Scientist: A tyrosine sits on one of the target's helices, in a site that mixes nonpolar and charged side chains. The target is a STAS domain-containing protein from Candidatus Muproteobacteria, and the binder is a nanobody.

The target sequence is: MDSVRAKRRAGETKLVLDSVLDVSRAQALYRTLDQALGQSAPIVMDGSRVERVDTAAVQMLAAFGRAAHERGLKLKWQAPSAALRQAVDLLGLGAMCGFEA

The starting nanobody is: EVQLVESGGGQVETGGSLRLSCQASGSLSSIYLAAWFRQRPGKEREFVATILIREGIATYGSSVKGRFTISRDNAKSTVYLQMNSLKPEDTAVYYCYAWEDGSQSWGQGTQVTVSS

In silico complex, binder last:
Amino acid sequence: MDSVRAKRRAGETKLVLDSVLDVSRAQALYRTLDQALGQSAPIVMDGSRVERVDTAAVQMLAAFGRAAHERGLKLKWQAPSAALRQAVDLLGLGAMCGFEA
Amino acid sequence: EVQLVESGGGQVETGGSLRLSCQASGSLSSIYLAAWFRQRPGKEREFVATILIREGIATYGSSVKGRFTISRDNAKSTVYLQMNSLKPEDTAVYYCYAWEDGSQSWGQGTQVTVSS
């Protein structure tokens, strides 16, 4: 898994983010997030392992959260790391990413 | 699926400016995120800038922050990259990228050459 791993279980799609989320893996991150949107099931994001994240990756997560909202898909974060929360907060994208919904 | 066409590349002296355009074949409203990437001679394609189309929120790679500005004009279905204070290391083929529902698209690229 490059930046994220997806697991399909009964009634939900769980995405486990890797410890480093950077733009060098933008295409792989896009592919996994887009596939999750296509599952049309509630999405659980496990951000507990994220240690480093760049601004482009936060932008992609924000676009993902918005796309999920537009499709009426429930998006829940499971234990976003301090590093991830800090990066998202610095850019002001928490609501769009689905933090503290 | 959207088709993307870049323009505005060319040769410019160090310290100069260029504006790249990326025209989409349809409305930008279907695009979640647009971006510019570049490929410098002998290097892999790298990130330059992103913009969330609906929100207008932009982010930049560290080597271009403060010098480059990404923007969009919904009426013209176009994404721009304003490049100021250009340096020889900005010499590259610049590619437009778009992520929309169910697909991603790349332009064919436009060459930017910065001479000393």
């Amino acid at each position: 898994m490059d930046s994220v791993r997806a697991k399909r279980r009964a009634g939900e799609t769980k995405l486990v983010l890797d410890s480093v989320l950077d733009v060098s893996r933008a295409q792989a991150l896009y592919r996994t997030l887009d596939q999750a949107l296509g599952q049309s099931a509630p999405i659980v994001m496990d951000g507990s392992r994220v240690e480093r994240v760049d601004t482009a990756a936060v932008q992609m997560l924000a676009a993902f959260g918005r796309a999920a909202h537009e499709r009426g898909l429930k998006l829940k974060w499971q234990a976003p790391s301090a590093a991830l929360r800090q990066a998202v907060d610095l850019l002001g994208l928490g609501a769009m990413c689905g933090f503290e919904a | 699926e959207v088709q993307l066409v870049e323009s505005g590349g060319g040769q410019v002296e160090t310290g100069g400016s260029l504006r790249l355009s990326c025209q989409a074949s349809g409305s930008l409203s279907s695009i979640y995120l647009a971006a510019w990437f570049r490929q410098r001679p002998g290097k892999e394609r790298e990130f330059v800038a992103t913009i969330l189309i609906r929100e207008g929120i932009a982010t930049y790679g560290s080597s271009v922050k403060g010098r480059f500005t990404i923007s969009r004009d919904n009426a013209k279905s176009t994404v721009y990259l304003q490049m100021n204070s250009l340096k020889p290391e900005d010499t590259a083929v610049y590619y437009c990228y778009a992520w929309e529902d169910g697909s991603q698209s790349w332009g064919q690229g436009t060459q930017v050459t910065v001479s000393s």

Colleague: That tyrosine is Y30, and the binder's CDR3 loop lies against it. Numbering is sequential along each chain, not by an antibody scheme. All structures and binding changes here are computed predictions rather than observations.

Scientist: The first candidate makes three binder edits: R54→K in CDR2, and D101→G and G102→Y in CDR3. R54 forms a salt bridge with target E70 but lies near the like-charged R66. Similarly, D101 pairs with target R71 but lies near D34, to which the G102 backbone hydrogen-bonds. What happens?

Colleague: The set is predicted to stabilize the complex and becomes the parent sequence for further edits. Both salt bridges go, and K54 stays near target R66. Y102 rests against target L37 and hydrogen-bonds to R71, while binder Y32 gains a hydrogen bond to E70. Less repulsion from D34 may help, but no edit can be credited alone.

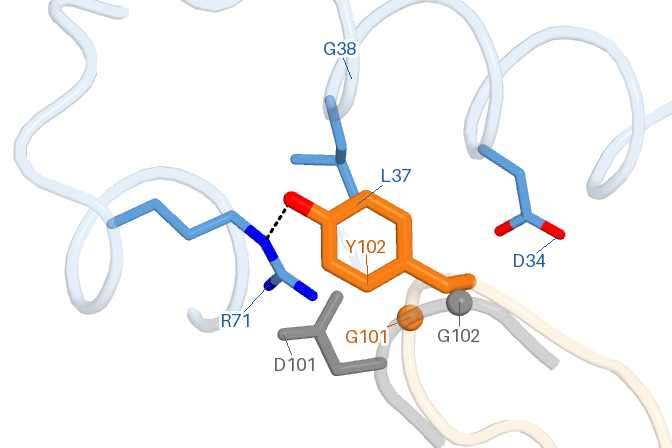
G102→Y and D101→G beside target D34, L37 and R71, with old side chains gray, new ones orange and target residues blue. In every panel, a dashed line is a polar contact in that particular model; a bond that most other predictions lack is treated as absent in the text.

Scientist: What about L33→F with L52→K? Both leucines touch target Q59 and A63; L33 also reaches M60, and L52 reaches L93 and M96.

Colleague: The pair is predicted to destabilize the complex greatly, and no reliable binding arrangement emerges. Placing lysine's charge against a largely nonpolar patch is a plausible cost.

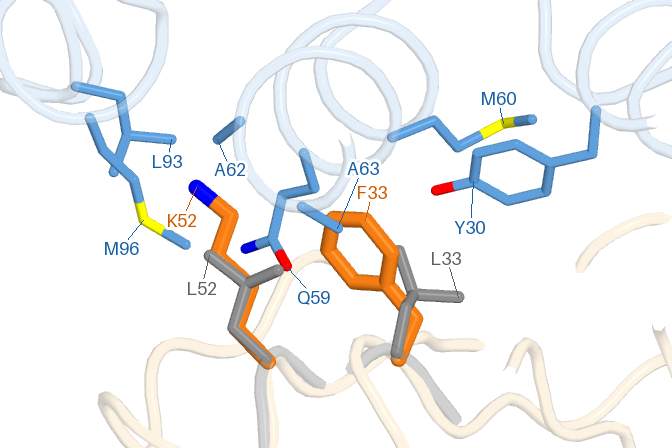
L33→F and L52→K laid onto the parent's pose, near target Q59, M60, L93 and M96.

Scientist: And L33→F alone, at that contact with target Q59, M60 and A63?

Colleague: It is predicted to destabilize the complex, though less severely, which suggests that the lysine adds its own penalty. The placement is uncertain, but the larger ring may fit poorly in this parent sequence.

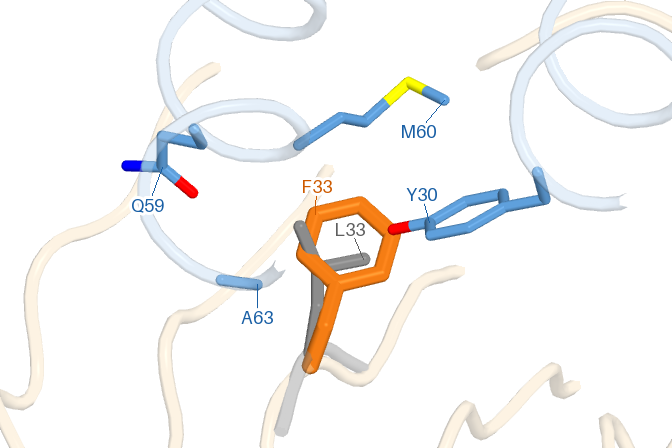
L33→F beside target Y30, Q59, M60 and A63.

Scientist: Binder W99 touches target Y30, L37, A63, F64 and A67, and hydrogen-bonds to D34. How does W99→F fare?

Colleague: A large destabilization is predicted, without a dependable structure. Phenylalanine is smaller and lacks the indole NH, so it probably can neither span that surface nor bond to D34.

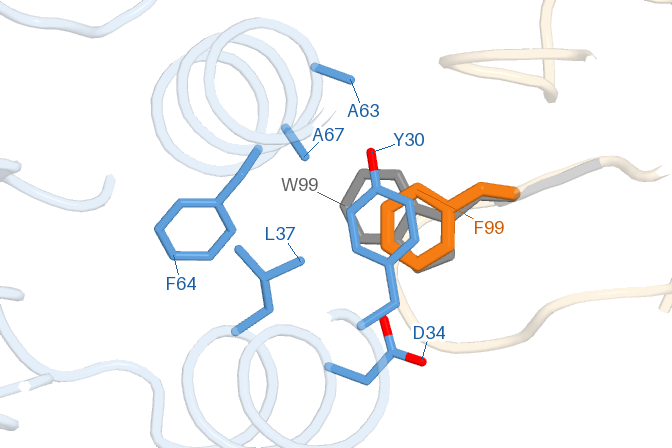
W99→F laid onto the parent's pose, among target Y30, D34, L37 and F64.

Scientist: Binder Q104 lies against target Y30 and hydrogen-bonds to the backbone of Q27. What does Q104→E do?

Colleague: It is predicted to destabilize the complex. The new contacts are unresolved, but glutamate cannot donate a hydrogen bond to a backbone carbonyl as glutamine can, which may explain the loss.

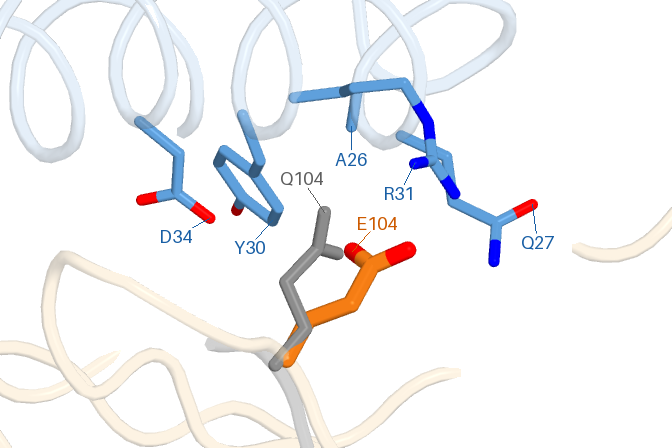
Q104→E near target Q27, Y30, R31 and D34.

Scientist: Suppose Q104→R comes with Y102→K, changing both that glutamine and the tyrosine on target L37 and R71?

Colleague: That candidate is predicted to destabilize the complex strongly and cannot be placed with confidence. Added positive charge near target R31 and R71 could be responsible, though the edits aren't separated.

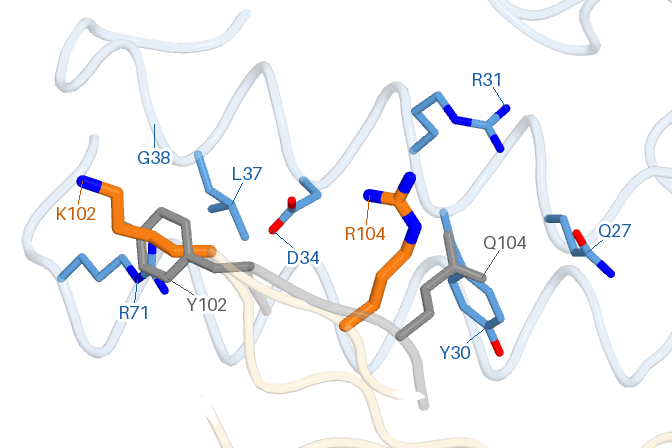
Y102→K and Q104→R near target Q27, Y30, R31, L37 and R71.

Scientist: Y102→G removes the ring from target L37 and R71 and restores the starting residue. What follows?

Colleague: The edit is predicted to stabilize the complex, giving a new parent sequence. The G102 backbone bonds to target D34 again, and the G101 backbone now bonds to R71, although some contacts go, including binder Q104's bond to Q27. Glycine may let the loop's backbone settle against the target. The earlier gain thus seems to come despite the tyrosine.

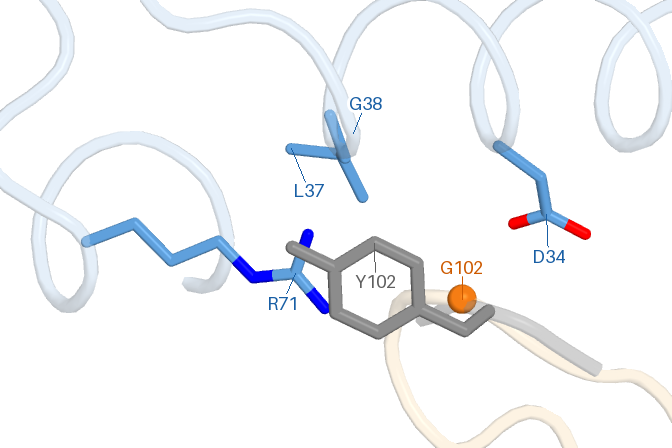
Y102→G beside target D34, L37 and R71.

Scientist: Now take I57→S, G101→D and G102→E. The old residues make backbone hydrogen bonds to target Q59, R71 and D34, respectively.

Colleague: Together they are predicted to destabilize the complex greatly, leaving its geometry uncertain. The acidic side chains may repel target D34 or restrict the loop; the serine's share is unknown.

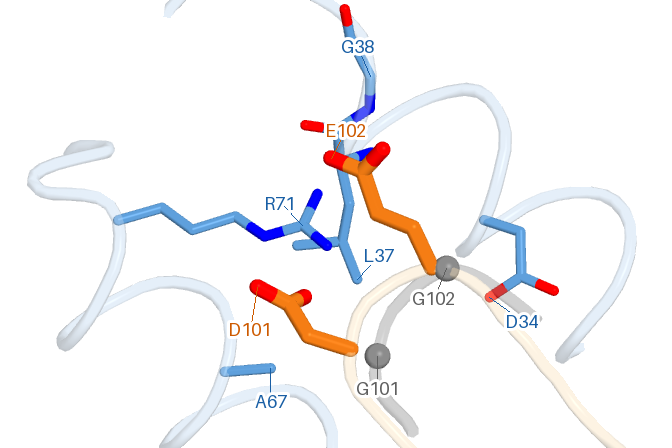
G101→D and G102→E laid onto the parent's pose, near target D34, L37 and R71.

Scientist: In CDR1, Y32 lies along target R66, A67 and E70 and hydrogen-bonds to E70. What about Y32→L?

Colleague: The prediction is a much less stable complex, with no trustworthy pose. Leucine offers nonpolar bulk, but this spot probably calls for the flat ring and its hydroxyl.

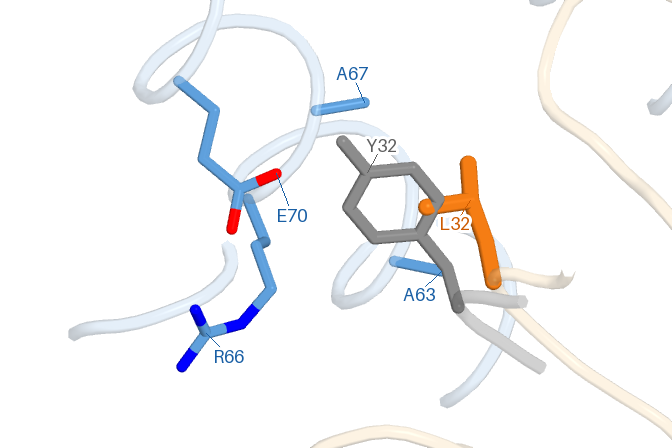
Y32→L beside target R66, A67 and E70.

Scientist: And G102→R, where the glycine backbone bonds to target D34?

Colleague: It is predicted to destabilize the complex sharply. Arginine could in principle pair with D34, but no convincing arrangement appears. Lost backbone freedom or repulsion from target R71 may outweigh that attraction.

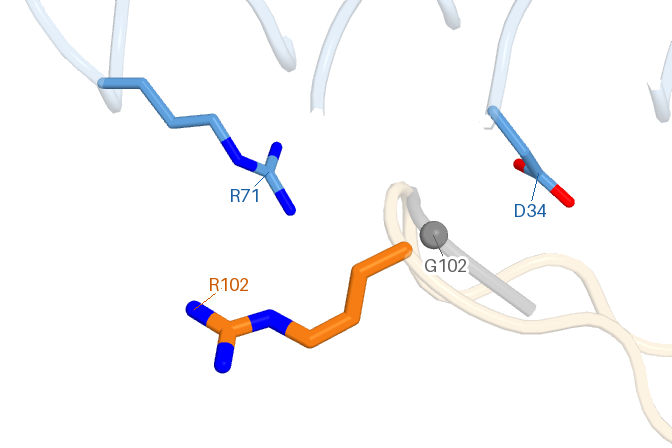
G102→R near target D34 and R71.

Scientist: Another candidate combines E55→Y, T59→A and G102→D. E55 pairs with target R66 and touches M96, T59 touches target T55 and Q59, and G102 bonds to D34.

Colleague: This is predicted to destabilize the complex greatly. The nanobody docks differently: its Y55 bonds to target D34 and meets L37, F64 and R71, its A59 touches M96, and its D102 only grazes V23, S24 and Q27. These contacts apparently fail to make up for the original ones.

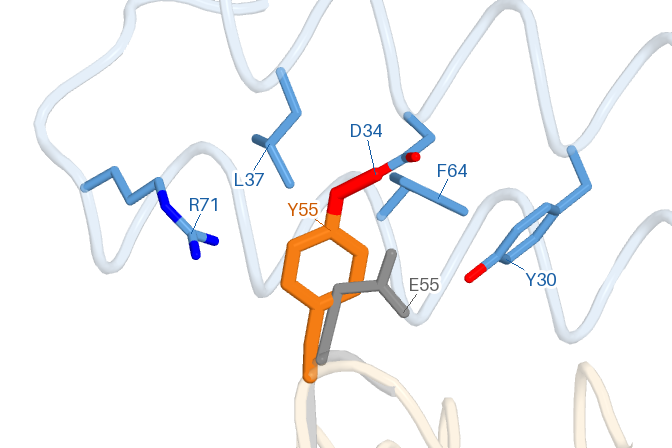
E55→Y with the old binder laid onto the new pose, near target D34, L37, F64 and R71.

Scientist: What of L52→F, T59→S and G102→F? They alter the contacts with the target's L93 and M96 patch, its T55 and Q59, and its D34, respectively.

Colleague: Strong destabilization is predicted, and the contacts can't be read reliably. Either ring might crowd the interface, and serine lacks threonine's methyl group, but the cause isn't isolated.

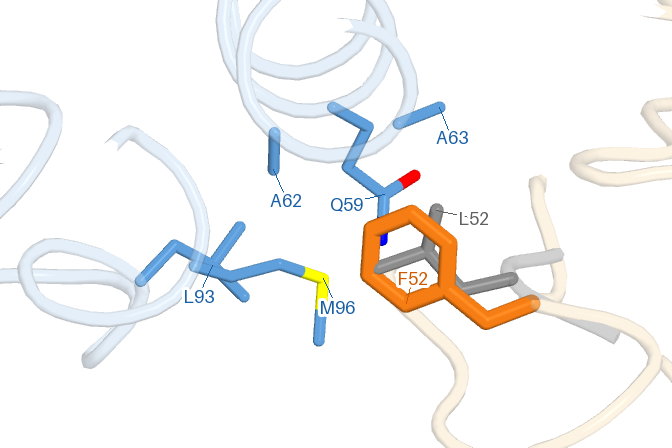
L52→F beside target Q59, A63, L93 and M96.

Scientist: How about Y32→A, trimming the side chain that lies on target R66, A67 and E70?

Colleague: It is predicted to destabilize the complex by a wide margin. Alanine scarcely reaches target A63 and R66, the E70 bond is gone, and binder L52 loses contact with A63. A methyl group seems too small to cover this part of the helix.

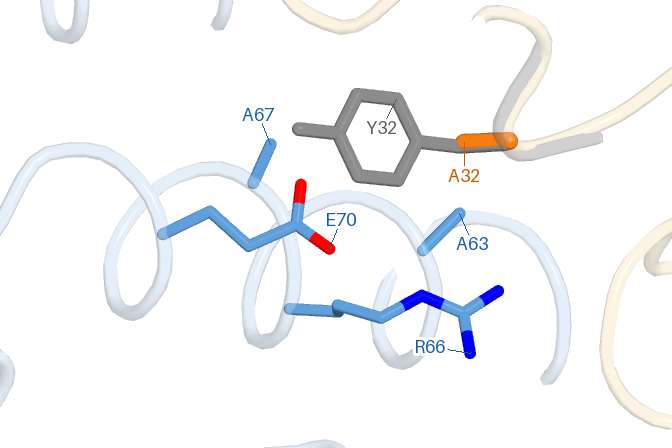
Y32→A beside target A63, R66, A67 and E70.

Scientist: Y32→N changes the same tyrosine and comes with G56→D, at a position with no consistent target contact. What is the result?

Colleague: The pair is predicted to destabilize the complex heavily, with no clear binding mode. Asparagine can hydrogen-bond but is probably too short to stand in for tyrosine. The aspartate may carry its own cost.

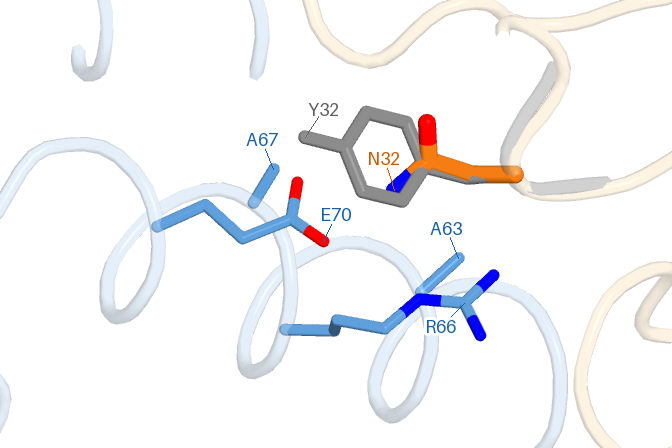
Y32→N near target R66, A67 and E70.

Scientist: Consider Y32→W, I51→L and G101→N. Y32 bonds to target E70, I51 only brushes Q59, and the G101 backbone bonds to R71.

Colleague: Here too a large destabilization is predicted, and the placement is doubtful. Tryptophan is aromatic but may not reproduce the hydroxyl's bond to E70, though the other edits could also contribute.

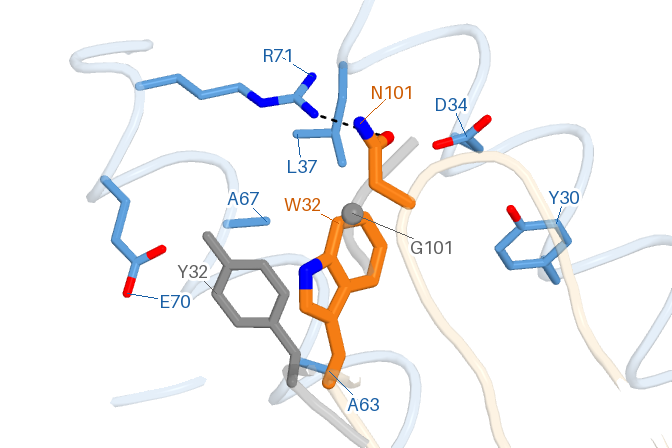
Y32→W and G101→N near target D34, A67, E70 and R71.

Scientist: What about L33→F with G101→P? In this parent sequence, L33 touches target Q59 and M60, and G101 has that backbone bond to R71.

Colleague: The pair is predicted to stabilize the complex, and both edits enter the parent sequence. F33 keeps those contacts and adds target Y30, while P101 trades the hydrogen bond for packing against A67 and R71. Binder T50, K54 and Y97 gain contacts with target A56, R66 and A26, respectively, and W99 loses A67. Proline may hold CDR3 in a shape that accommodates the ring. However, the unfavorable L33→F candidate also carries Y102, so proline's role isn't isolated.

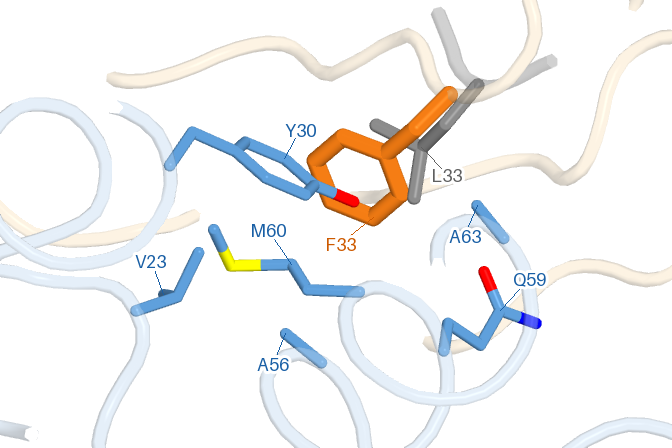
L33→F among target Y30, Q59 and M60.

Scientist: Binder T50 now touches target A56 and hydrogen-bonds to Q59. What does T50→Y do?

Colleague: It is predicted to destabilize the complex greatly and yields no settled arrangement. Tyrosine keeps a hydroxyl but holds it much farther out, on a ring that probably doesn't fit.

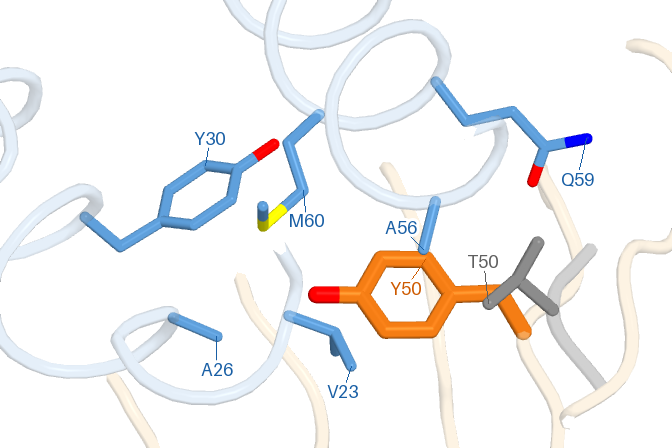
T50→Y near target Y30, A56, Q59 and M60.

Scientist: Which design comes out best overall?

Colleague: The one carrying L33→F, R54→K and D101→P relative to the start. It is predicted to form a far more stable complex, with a confidently modelled interface.

Its sequence is: EVQLVESGGGQVETGGSLRLSCQASGSLSSIYFAAWFRQRPGKEREFVATILIKEGIATYGSSVKGRFTISRDNAKSTVYLQMNSLKPEDTAVYYCYAWEPGSQSWGQGTQVTVSS

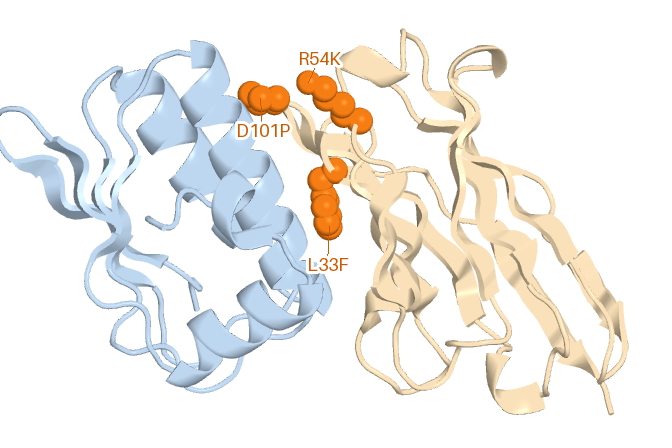
The whole final complex, with the target pale blue, the binder pale orange and side chains that differ from the start as orange spheres.

Scientist: So what does this target want from a binder?

Colleague: The predictions favor aromatic residues that both pack and hydrogen-bond: binder W99 across target Y30, L37 and F64, bonding to D34, and binder Y32 along R66 and A67, bonding to E70. They favor a small polar threonine at binder position 50 for target Q59, a neutral glutamine at 104 for Q27, and glycine at 102, whose backbone meets D34. Binder L52 appears to suit the nonpolar L93 and M96 patch, while F33 is favored only in the company of P101 and G102. They argue against replacing Y32, shrinking W99, enlarging T50 or G102, and adding charge at binder positions 52, 102 or 104.